Designing a nanobody against a DUF192 domain protein

The surface this nanobody covers is a patch of strands and loops on a DUF192 domain-containing protein from Idiomarina tyrosinivorans, where hydrophobic side chains lie among charged ones. All structures and outcomes here are computed: a score for the modelled interface decides each verdict, and nothing is measured in an assay.

Target: MQGAQTLWPRATLMKQFSQRLIGLIGRQHLHADEAYWFPYCRAIHTFGMQQPLDLIAVDKGMQIVAVERFVLPNRSCRFRGAYGVIETLAGCYWPLEHWIGRVLTIEQGGSDESNSCRIDLCER

Starting nanobody: QVQLQESGGGLVQPGGSLRLSCAASGDIFSIRTIGWYRQSPGKQRELVATIDTDGVTAHVYSVKGRFTISRENAKNAWYLQMNSLKPEDTGVYYCHAYTRSREHSWGQGTQVTVSS

Co-folded model of the target and the binder:
Amino acid sequence: MQGAQTLWPRATLMKQFSQRLIGLIGRQHLHADEAYWFPYCRAIHTFGMQQPLDLIAVDKGMQIVAVERFVLPNRSCRFRGAYGVIETLAGCYWPLEHWIGRVLTIEQGGSDESNSCRIDLCER
Amino acid sequence: QVQLQESGGGLVQPGGSLRLSCAASGDIFSIRTIGWYRQSPGKQRELVATIDTDGVTAHVYSVKGRFTISRENAKNAWYLQMNSLKPEDTGVYYCHAYTRSREHSWGQGTQVTVSS
Repeated sequence: MQGAQTLWPRATLMKQFSQRLIGLIGRQHLHADEAYWFPYCRAIHTFGMQQPLDLIAVDKGMQIVAVERFVLPNRSCRFRGAYGVIETLAGCYWPLEHWIGRVLTIEQGGSDESNSCRIDLCER
Repeated sequence: QVQLQESGGGLVQPGGSLRLSCAASGDIFSIRTIGWYRQSPGKQRELVATIDTDGVTAHVYSVKGRFTISRENAKNAWYLQMNSLKPEDTGVYYCHAYTRSREHSWGQGTQVTVSS
């Protein structure tokens, strides 16, 4: 806990199969401090999207295993070895490419809101 | 390495238009994505639009329908056409290149001021 860096304070857990299928199609105004965490997902599509995305793939240990930047609408991406994928607005401030191998944590908010969470970079 | 130089900024009234230009030099064939970002006073730099090597574009919600990113046919210059400008569009606009080696290059920025 001490020393963790919050990367996305306004994250949403996308745990249901329908959410994985639909992705972010209905989400038209992404903000840079938002992210969408898709566990149990090794492939992402951007069909129906209107904004570009950065994609962060993690393994079962929540280690970052791949980063794809500026994924445009009407694309698909597969991530070998991924347990899940984080989607965020393209142009993410963090130097993600240098953090392959680093571990992320998902911290649910203090409320009982079922899908709200925060994504932190673990201290080494 | 890629070097970027922006131009075309200035003062314009609300409702007006400007066209920003970005010229690239150096290892221009390494460029995978060109983007325009802006930084408003007191805010973080934010993405505005991107264009890839095939000419496919994407724009963020706040500028969609008003701004258009494009590429010069000679392949070493890119543009941001900004129409229906609002005071909220005021800021420093930066050209950005993302390379196949996952490197980021930035221009020095050009000021856009939208004011009565």

Numbering runs sequentially along each chain, without an antibody scheme. Mutations are always in the nanobody, whose binding loops are CDR1, CDR2 and CDR3. Each candidate is made from the best design so far and compared with it.

What happens with Y98L and H104A, both in CDR3? Prediction: a large loss. Y98 lies against target R69, F70 and E97 and hydrogen-bonds to E97, while H104 only grazes R69 and E97. The candidate has no reliable modelled pose, so its contacts are unknown, but removing the tyrosine is the likelier cause.

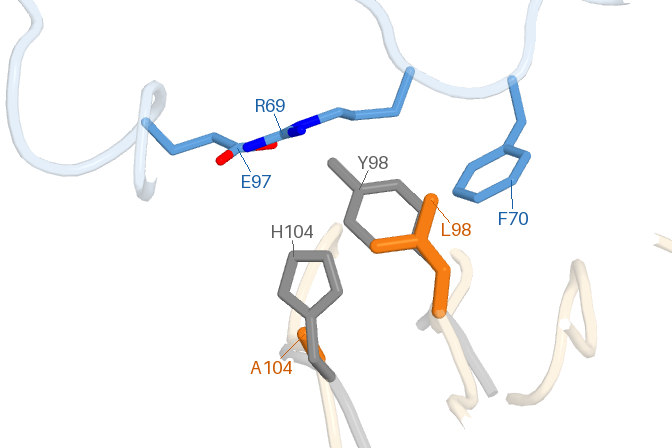
Y98L and H104A beside target R69, F70 and E97, with old side chains gray, new ones orange and target residues blue. Each close-up shows one of several predicted models, with close polar atoms joined by dashes; some don't hold up in repeat predictions, and the text doesn't count them.

How does T33P in CDR1 fare with Y98N? Prediction: it binds far more weakly, again without a dependable pose. T33 and Y98 both rest on target F70. Proline constrains the backbone and asparagine lacks an aromatic face, so either could undermine that packing.

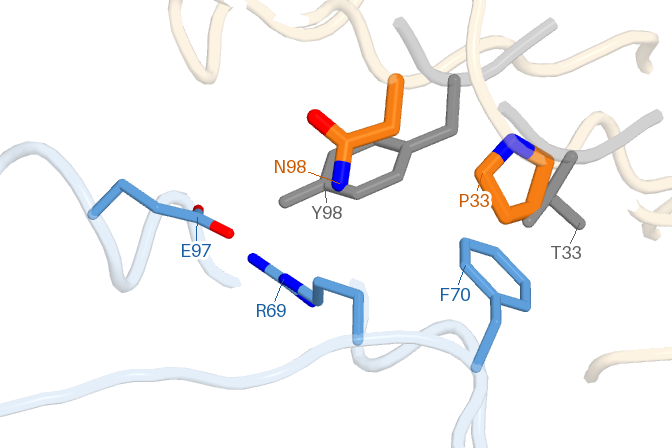
Y98N and T33P with target R69, F70 and E97.

What about T33I with H104K? Prediction: affinity is much lower. Isoleucine may be too bulky for threonine's place against target F70, and lysine brings a positive charge near target R69 and E97. With no trustworthy pose, neither can be singled out.

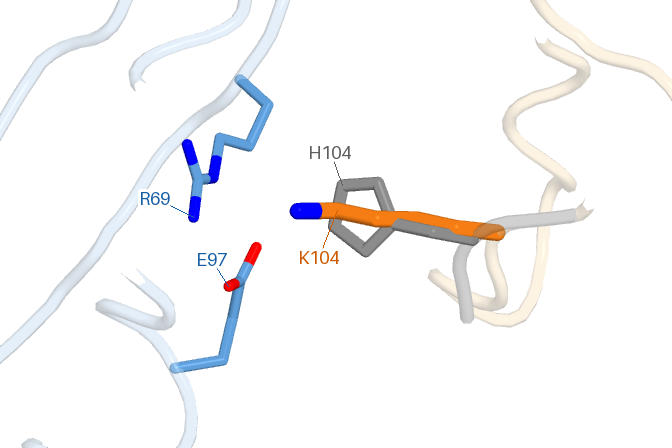
H104K with target R69 and E97.

What do R32K in CDR1 and V56T in CDR2 do? Prediction: a gain. K32 gives up arginine's salt bridge to target E68 and only brushes R69. T56 keeps valine's packing on target L72, and its hydroxyl adds a hydrogen bond to R75. Nanobody D54 also forms a salt bridge with R75, while T50 moves from target F70 to P52. The new bonds to R75 plausibly explain the gain, though neither mutation is tested alone. Both are carried forward in the new best design so far.

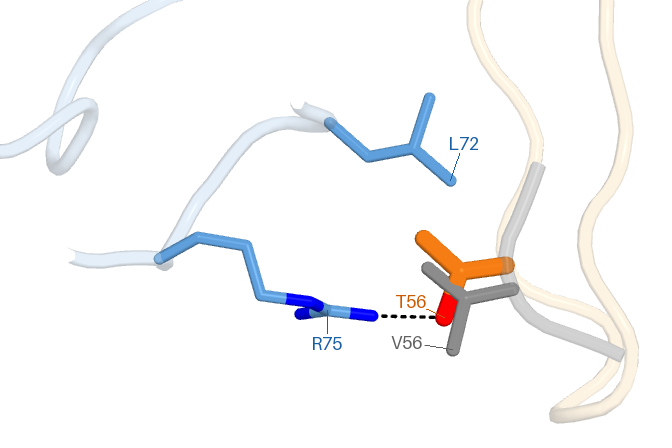
V56T with target L72 and R75.

How do H59Y in CDR2 and R102W in CDR3 compare? Prediction: the effect is negative. Position 59 stays at the fringe of target Q50, Q51 and P52. Tryptophan packs on target E97 and I100 but loses arginine's salt bridge to E68 and hydrogen bond to the V67 backbone, probably a poor trade beside acidic residues.

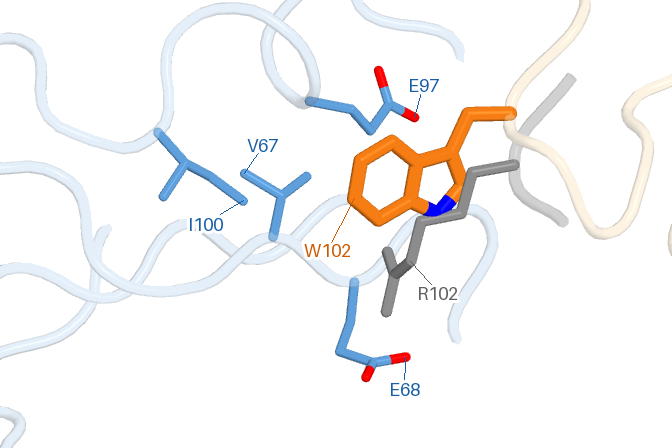
R102W with target V67, E68, E97 and I100.

What follows from T56E and Y98W? Prediction: the candidate binds more weakly. Glutamate might seem a match for target R75, yet it hardly reaches R75 or L72, and the nanobody's D54 salt bridge disappears. W98 still covers target R69 and F70 but drops the hydrogen bond to E97. A new salt bridge from nanobody K32 to target E68 evidently does not compensate.

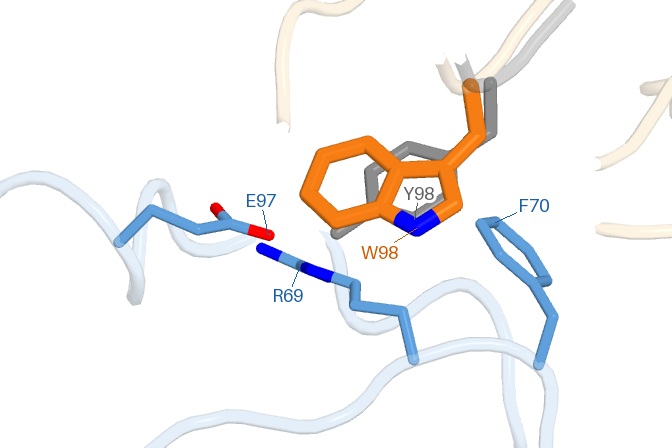
Y98W with target R69, F70 and E97.

Where do T33A and Y98F leave the design? Prediction: far inferior by the score. Alanine scarcely reaches target F70. Phenylalanine keeps the packing on target R69 and F70 but has no hydroxyl to offer E97. Either small deletion could be responsible.

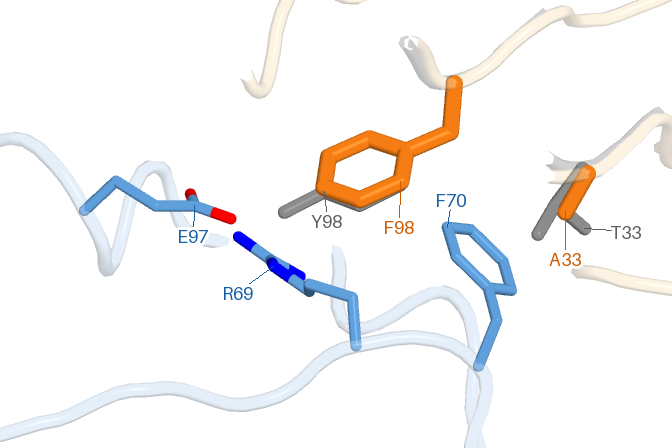
Y98F and T33A with target R69, F70 and E97.

And T33V with I34M, neighbors in CDR1? Prediction: the nanobody binds more tightly. Valine replaces threonine's hydroxyl with a methyl group, which may better suit the ring of target F70 without the extra bulk of isoleucine. Position 34 has no lasting target contact before or after, so any contribution is probably indirect. Nanobody H104 now packs on F70 too. The gain comes despite losing the bonds from Y98 to target E97 and from R102 to target E68, suggesting neither is essential. Both mutations join the best design so far.

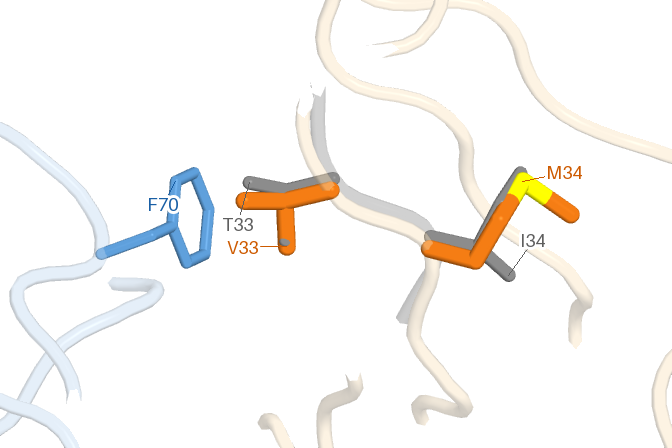
T33V and I34M with target F70.

What is the effect of D54K in CDR2 with R102I? Prediction: strongly negative. Lysine puts a positive charge where aspartate paired with target R75, and both that salt bridge and the hydrogen bond from nanobody T56 vanish. I102 still touches target E97 but no longer bonds to the V67 backbone. Polar anchors are lost in both loops.

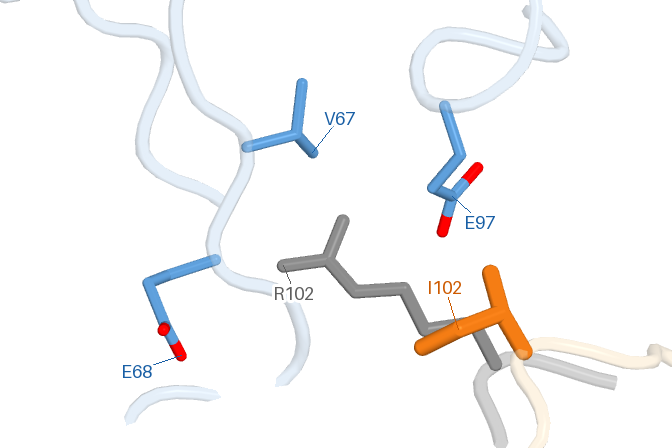
R102I with target V67, E68 and E97.

How does the design respond to T56Q and R102K? Prediction: a large loss. Lysine preserves arginine's contacts with target V67 and E97. Glutamine, however, makes only glancing contact with target L72 and R75, which points toward position 56. Nanobody H104 also leaves target F70.

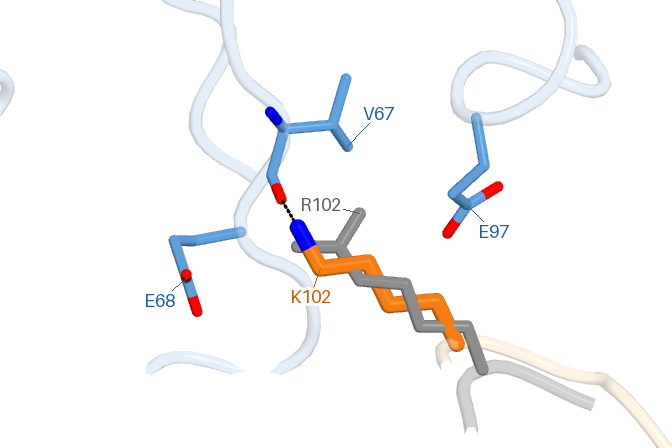
R102K with target V67, E68 and E97.

What comes of T56I and Y98F? Prediction: much weaker binding. F98 packs on target R69 and F70 as tyrosine does. I56 stays on target L72 but cannot hydrogen-bond to R75, and the nanobody's D54 salt bridge goes as well. Hydrophobic packing alone seems insufficient at 56, although the missing tyrosine hydroxyl may also count.

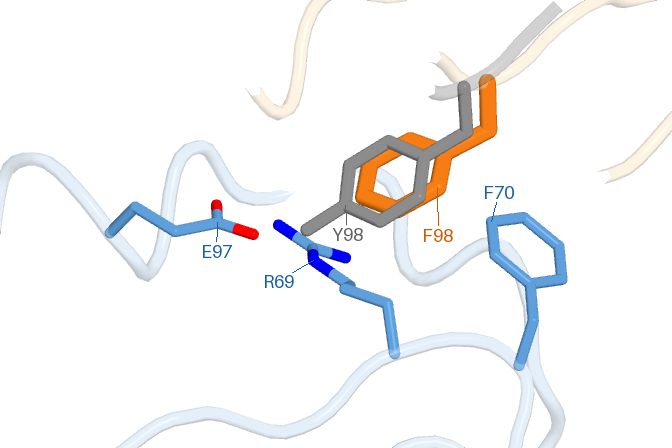
Y98F with target R69, F70 and E97.

What about A58I and H59F in CDR2? Prediction: affinity is lower. A58 nestles against target Q51, P52 and P73, whereas isoleucine meets P52 and A90, and F59 loses histidine's faint contacts. The pose shifts: framework Q44 and R45 reach target W94 and Y93, while L47 leaves target A90 and G91. The larger side chain at 58 may be pushing the nanobody aside.

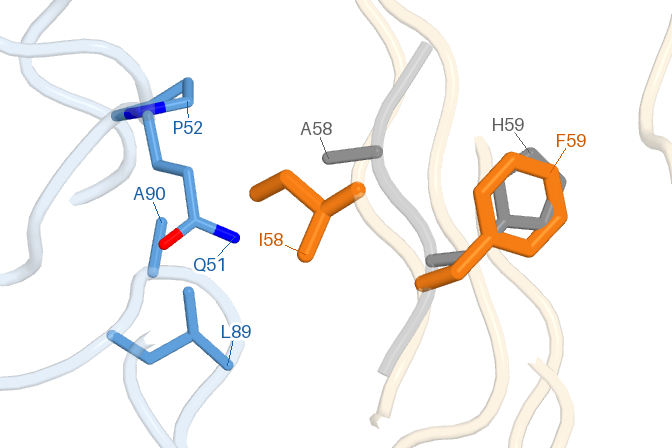
A58I and H59F with target Q51, P52, L89 and A90, the old binder laid onto the new pose.

How do A58T and Y98D perform together? Prediction: far inferior by the score, with no credible pose. Threonine adds a branch beside target P52 and P73. Aspartate removes the ring lying on target R69 and F70 and brings negative charge near E97. Both are plausible liabilities.

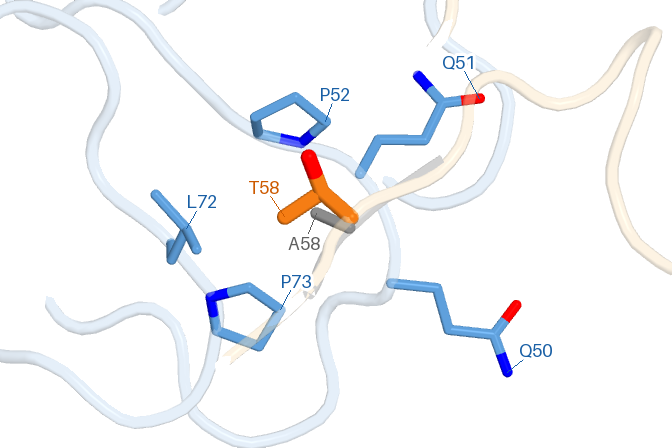
A58T with target Q50, Q51, P52, L72 and P73, the variant laid onto the earlier design's pose.

What do H96Y and R102S do in CDR3? Prediction: affinity falls sharply. Tyrosine packs on target F70 as histidine does, but short serine loses the hydrogen bond to the target V67 backbone and hardly reaches E97. Farther off, framework Y61 loses its backbone hydrogen bond with target Q51, so the disturbance appears to spread.

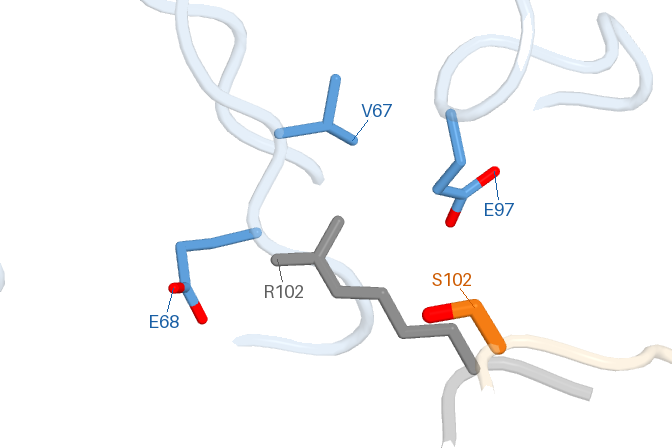
R102S with target V67, E68 and E97.

What happens with T50D and T57L in CDR2? Prediction: a large loss, and no pose firm enough to interpret. T50 sits against target P52 and L72, while T57 only skims L72 and P73. Burying aspartate's charge against nonpolar side chains is the likelier problem.

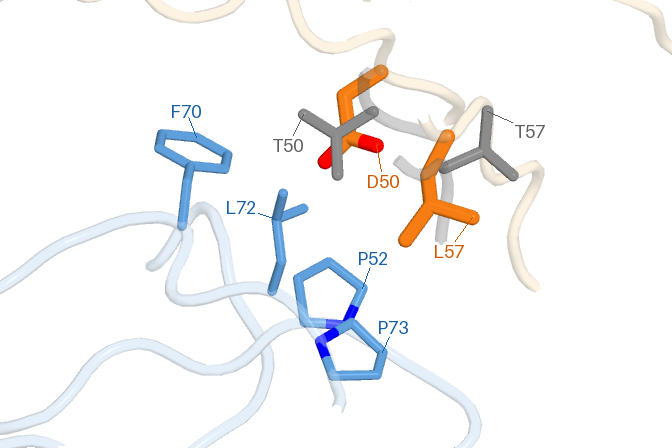
T50D and T57L with target P52, F70, L72 and P73.

How does A58S fare with Y98N? Prediction: binding is far weaker, and the pose is uncertain. Serine adds just a hydroxyl near target Q51, P52 and P73, while asparagine removes the ring from R69 and F70. Y98N also appeared in an earlier large predicted loss, so this says little about serine.

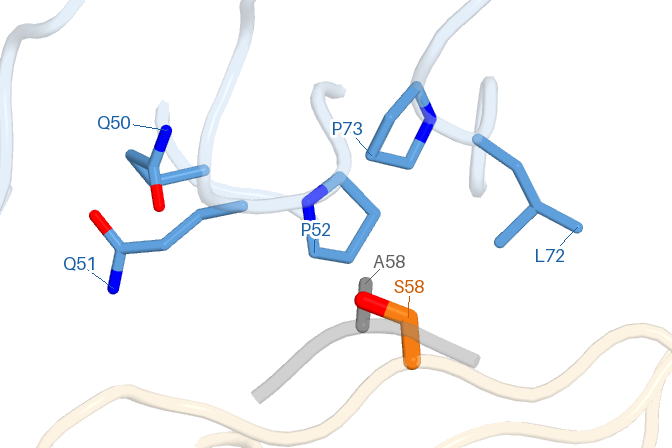
A58S with target Q50, Q51, P52, L72 and P73.

What is the result of D54N with R102K? Prediction: the effect is strongly negative. K102 keeps arginine's contacts and even adds a salt bridge to target E68. Neutral N54 loses hold of target R75, as do nanobody D52 and T56. The charge at 54 may therefore stabilize this whole cluster, though a cost from lysine cannot be excluded.

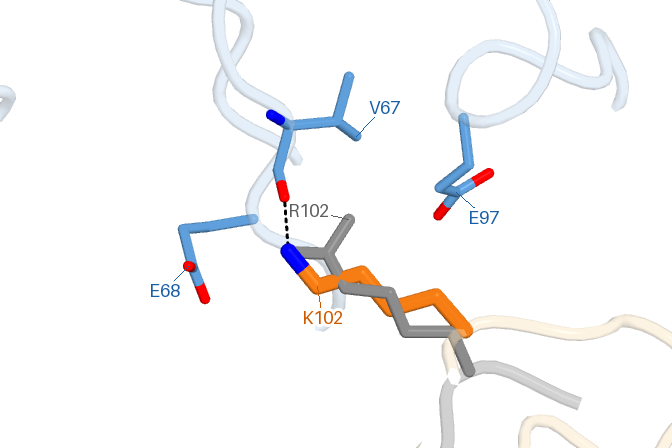
R102K with target V67, E68 and E97.

What about T50D with D54N? Prediction: affinity is much lower. The pair puts charge against target P52 and L72 and removes the charge facing R75. No reliable pose emerges, and each mutation has already featured in a large predicted loss.

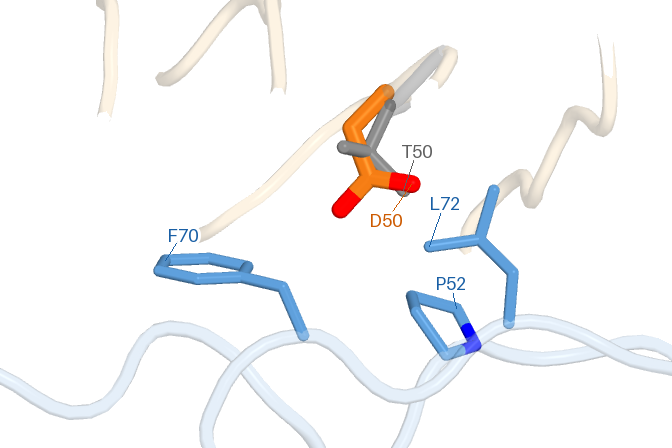
T50D with target P52, F70 and L72, the variant laid onto the earlier design's pose.

How do A58T and H96F compare? Prediction: a large loss. F96 still lies on target F70, but T58 retains only P52, losing Q51 and P73. Framework L47 again leaves target A90 and G91, as with A58I, suggesting little spare room at 58. Regained bonds from Y98 to target E97 and from R102 to target E68 do not rescue the candidate.

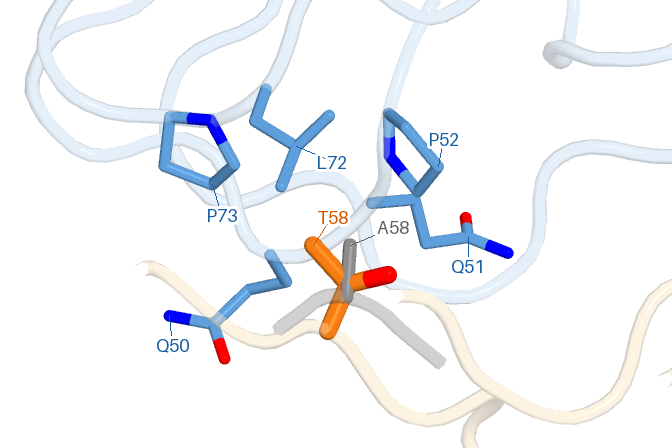
A58T with target Q50, Q51, P52, L72 and P73.

The best design overall carries R32K, T33V, I34M and V56T. It is predicted to bind more tightly than the start, with moderate confidence in its modelled interface.

Final nanobody: QVQLQESGGGLVQPGGSLRLSCAASGDIFSIKVMGWYRQSPGKQRELVATIDTDGTTAHVYSVKGRFTISRENAKNAWYLQMNSLKPEDTGVYYCHAYTRSREHSWGQGTQVTVSS

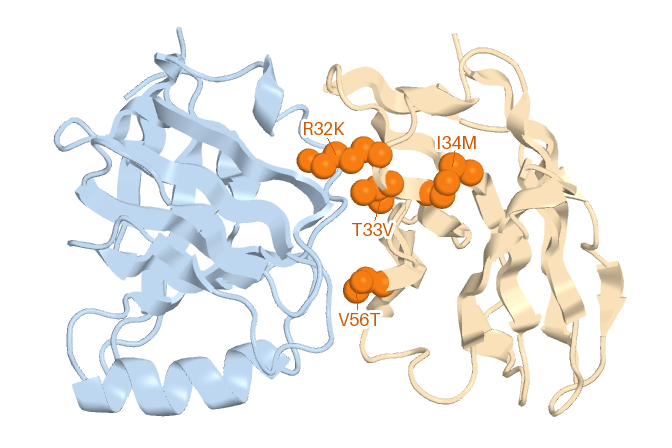
The final complex, with the target pale blue, the binder pale orange and side chains that differ from the start as orange spheres.

What does this target want from a binder? Since mutations come in pairs, preferences at single positions are inferences. Around target F70, the predictions favor a compact hydrophobic valine at nanobody position 33, histidines at 96 and 104, and a tyrosine at 98 that also covers R69. Around target L72 and R75, they favor aspartates at 52 and 54 and a threonine at 56, which can both pack and hydrogen-bond. Near target P52, they favor uncharged T50 and small A58. R102 offers the reach and polarity to meet the target's V67 backbone, while the unmutated framework residues Y37, L47 and Y61 rest on the target loops containing G91, A90 and H29.

The predictions argue against replacing Y98, removing the negative charge at 54, putting charge at 50, lengthening 56, enlarging 58, or making 102 short or hydrophobic. Extra bonds to target E68 or E97 do not appear to make up for a weakened hold on R75 or disturbed packing around P52.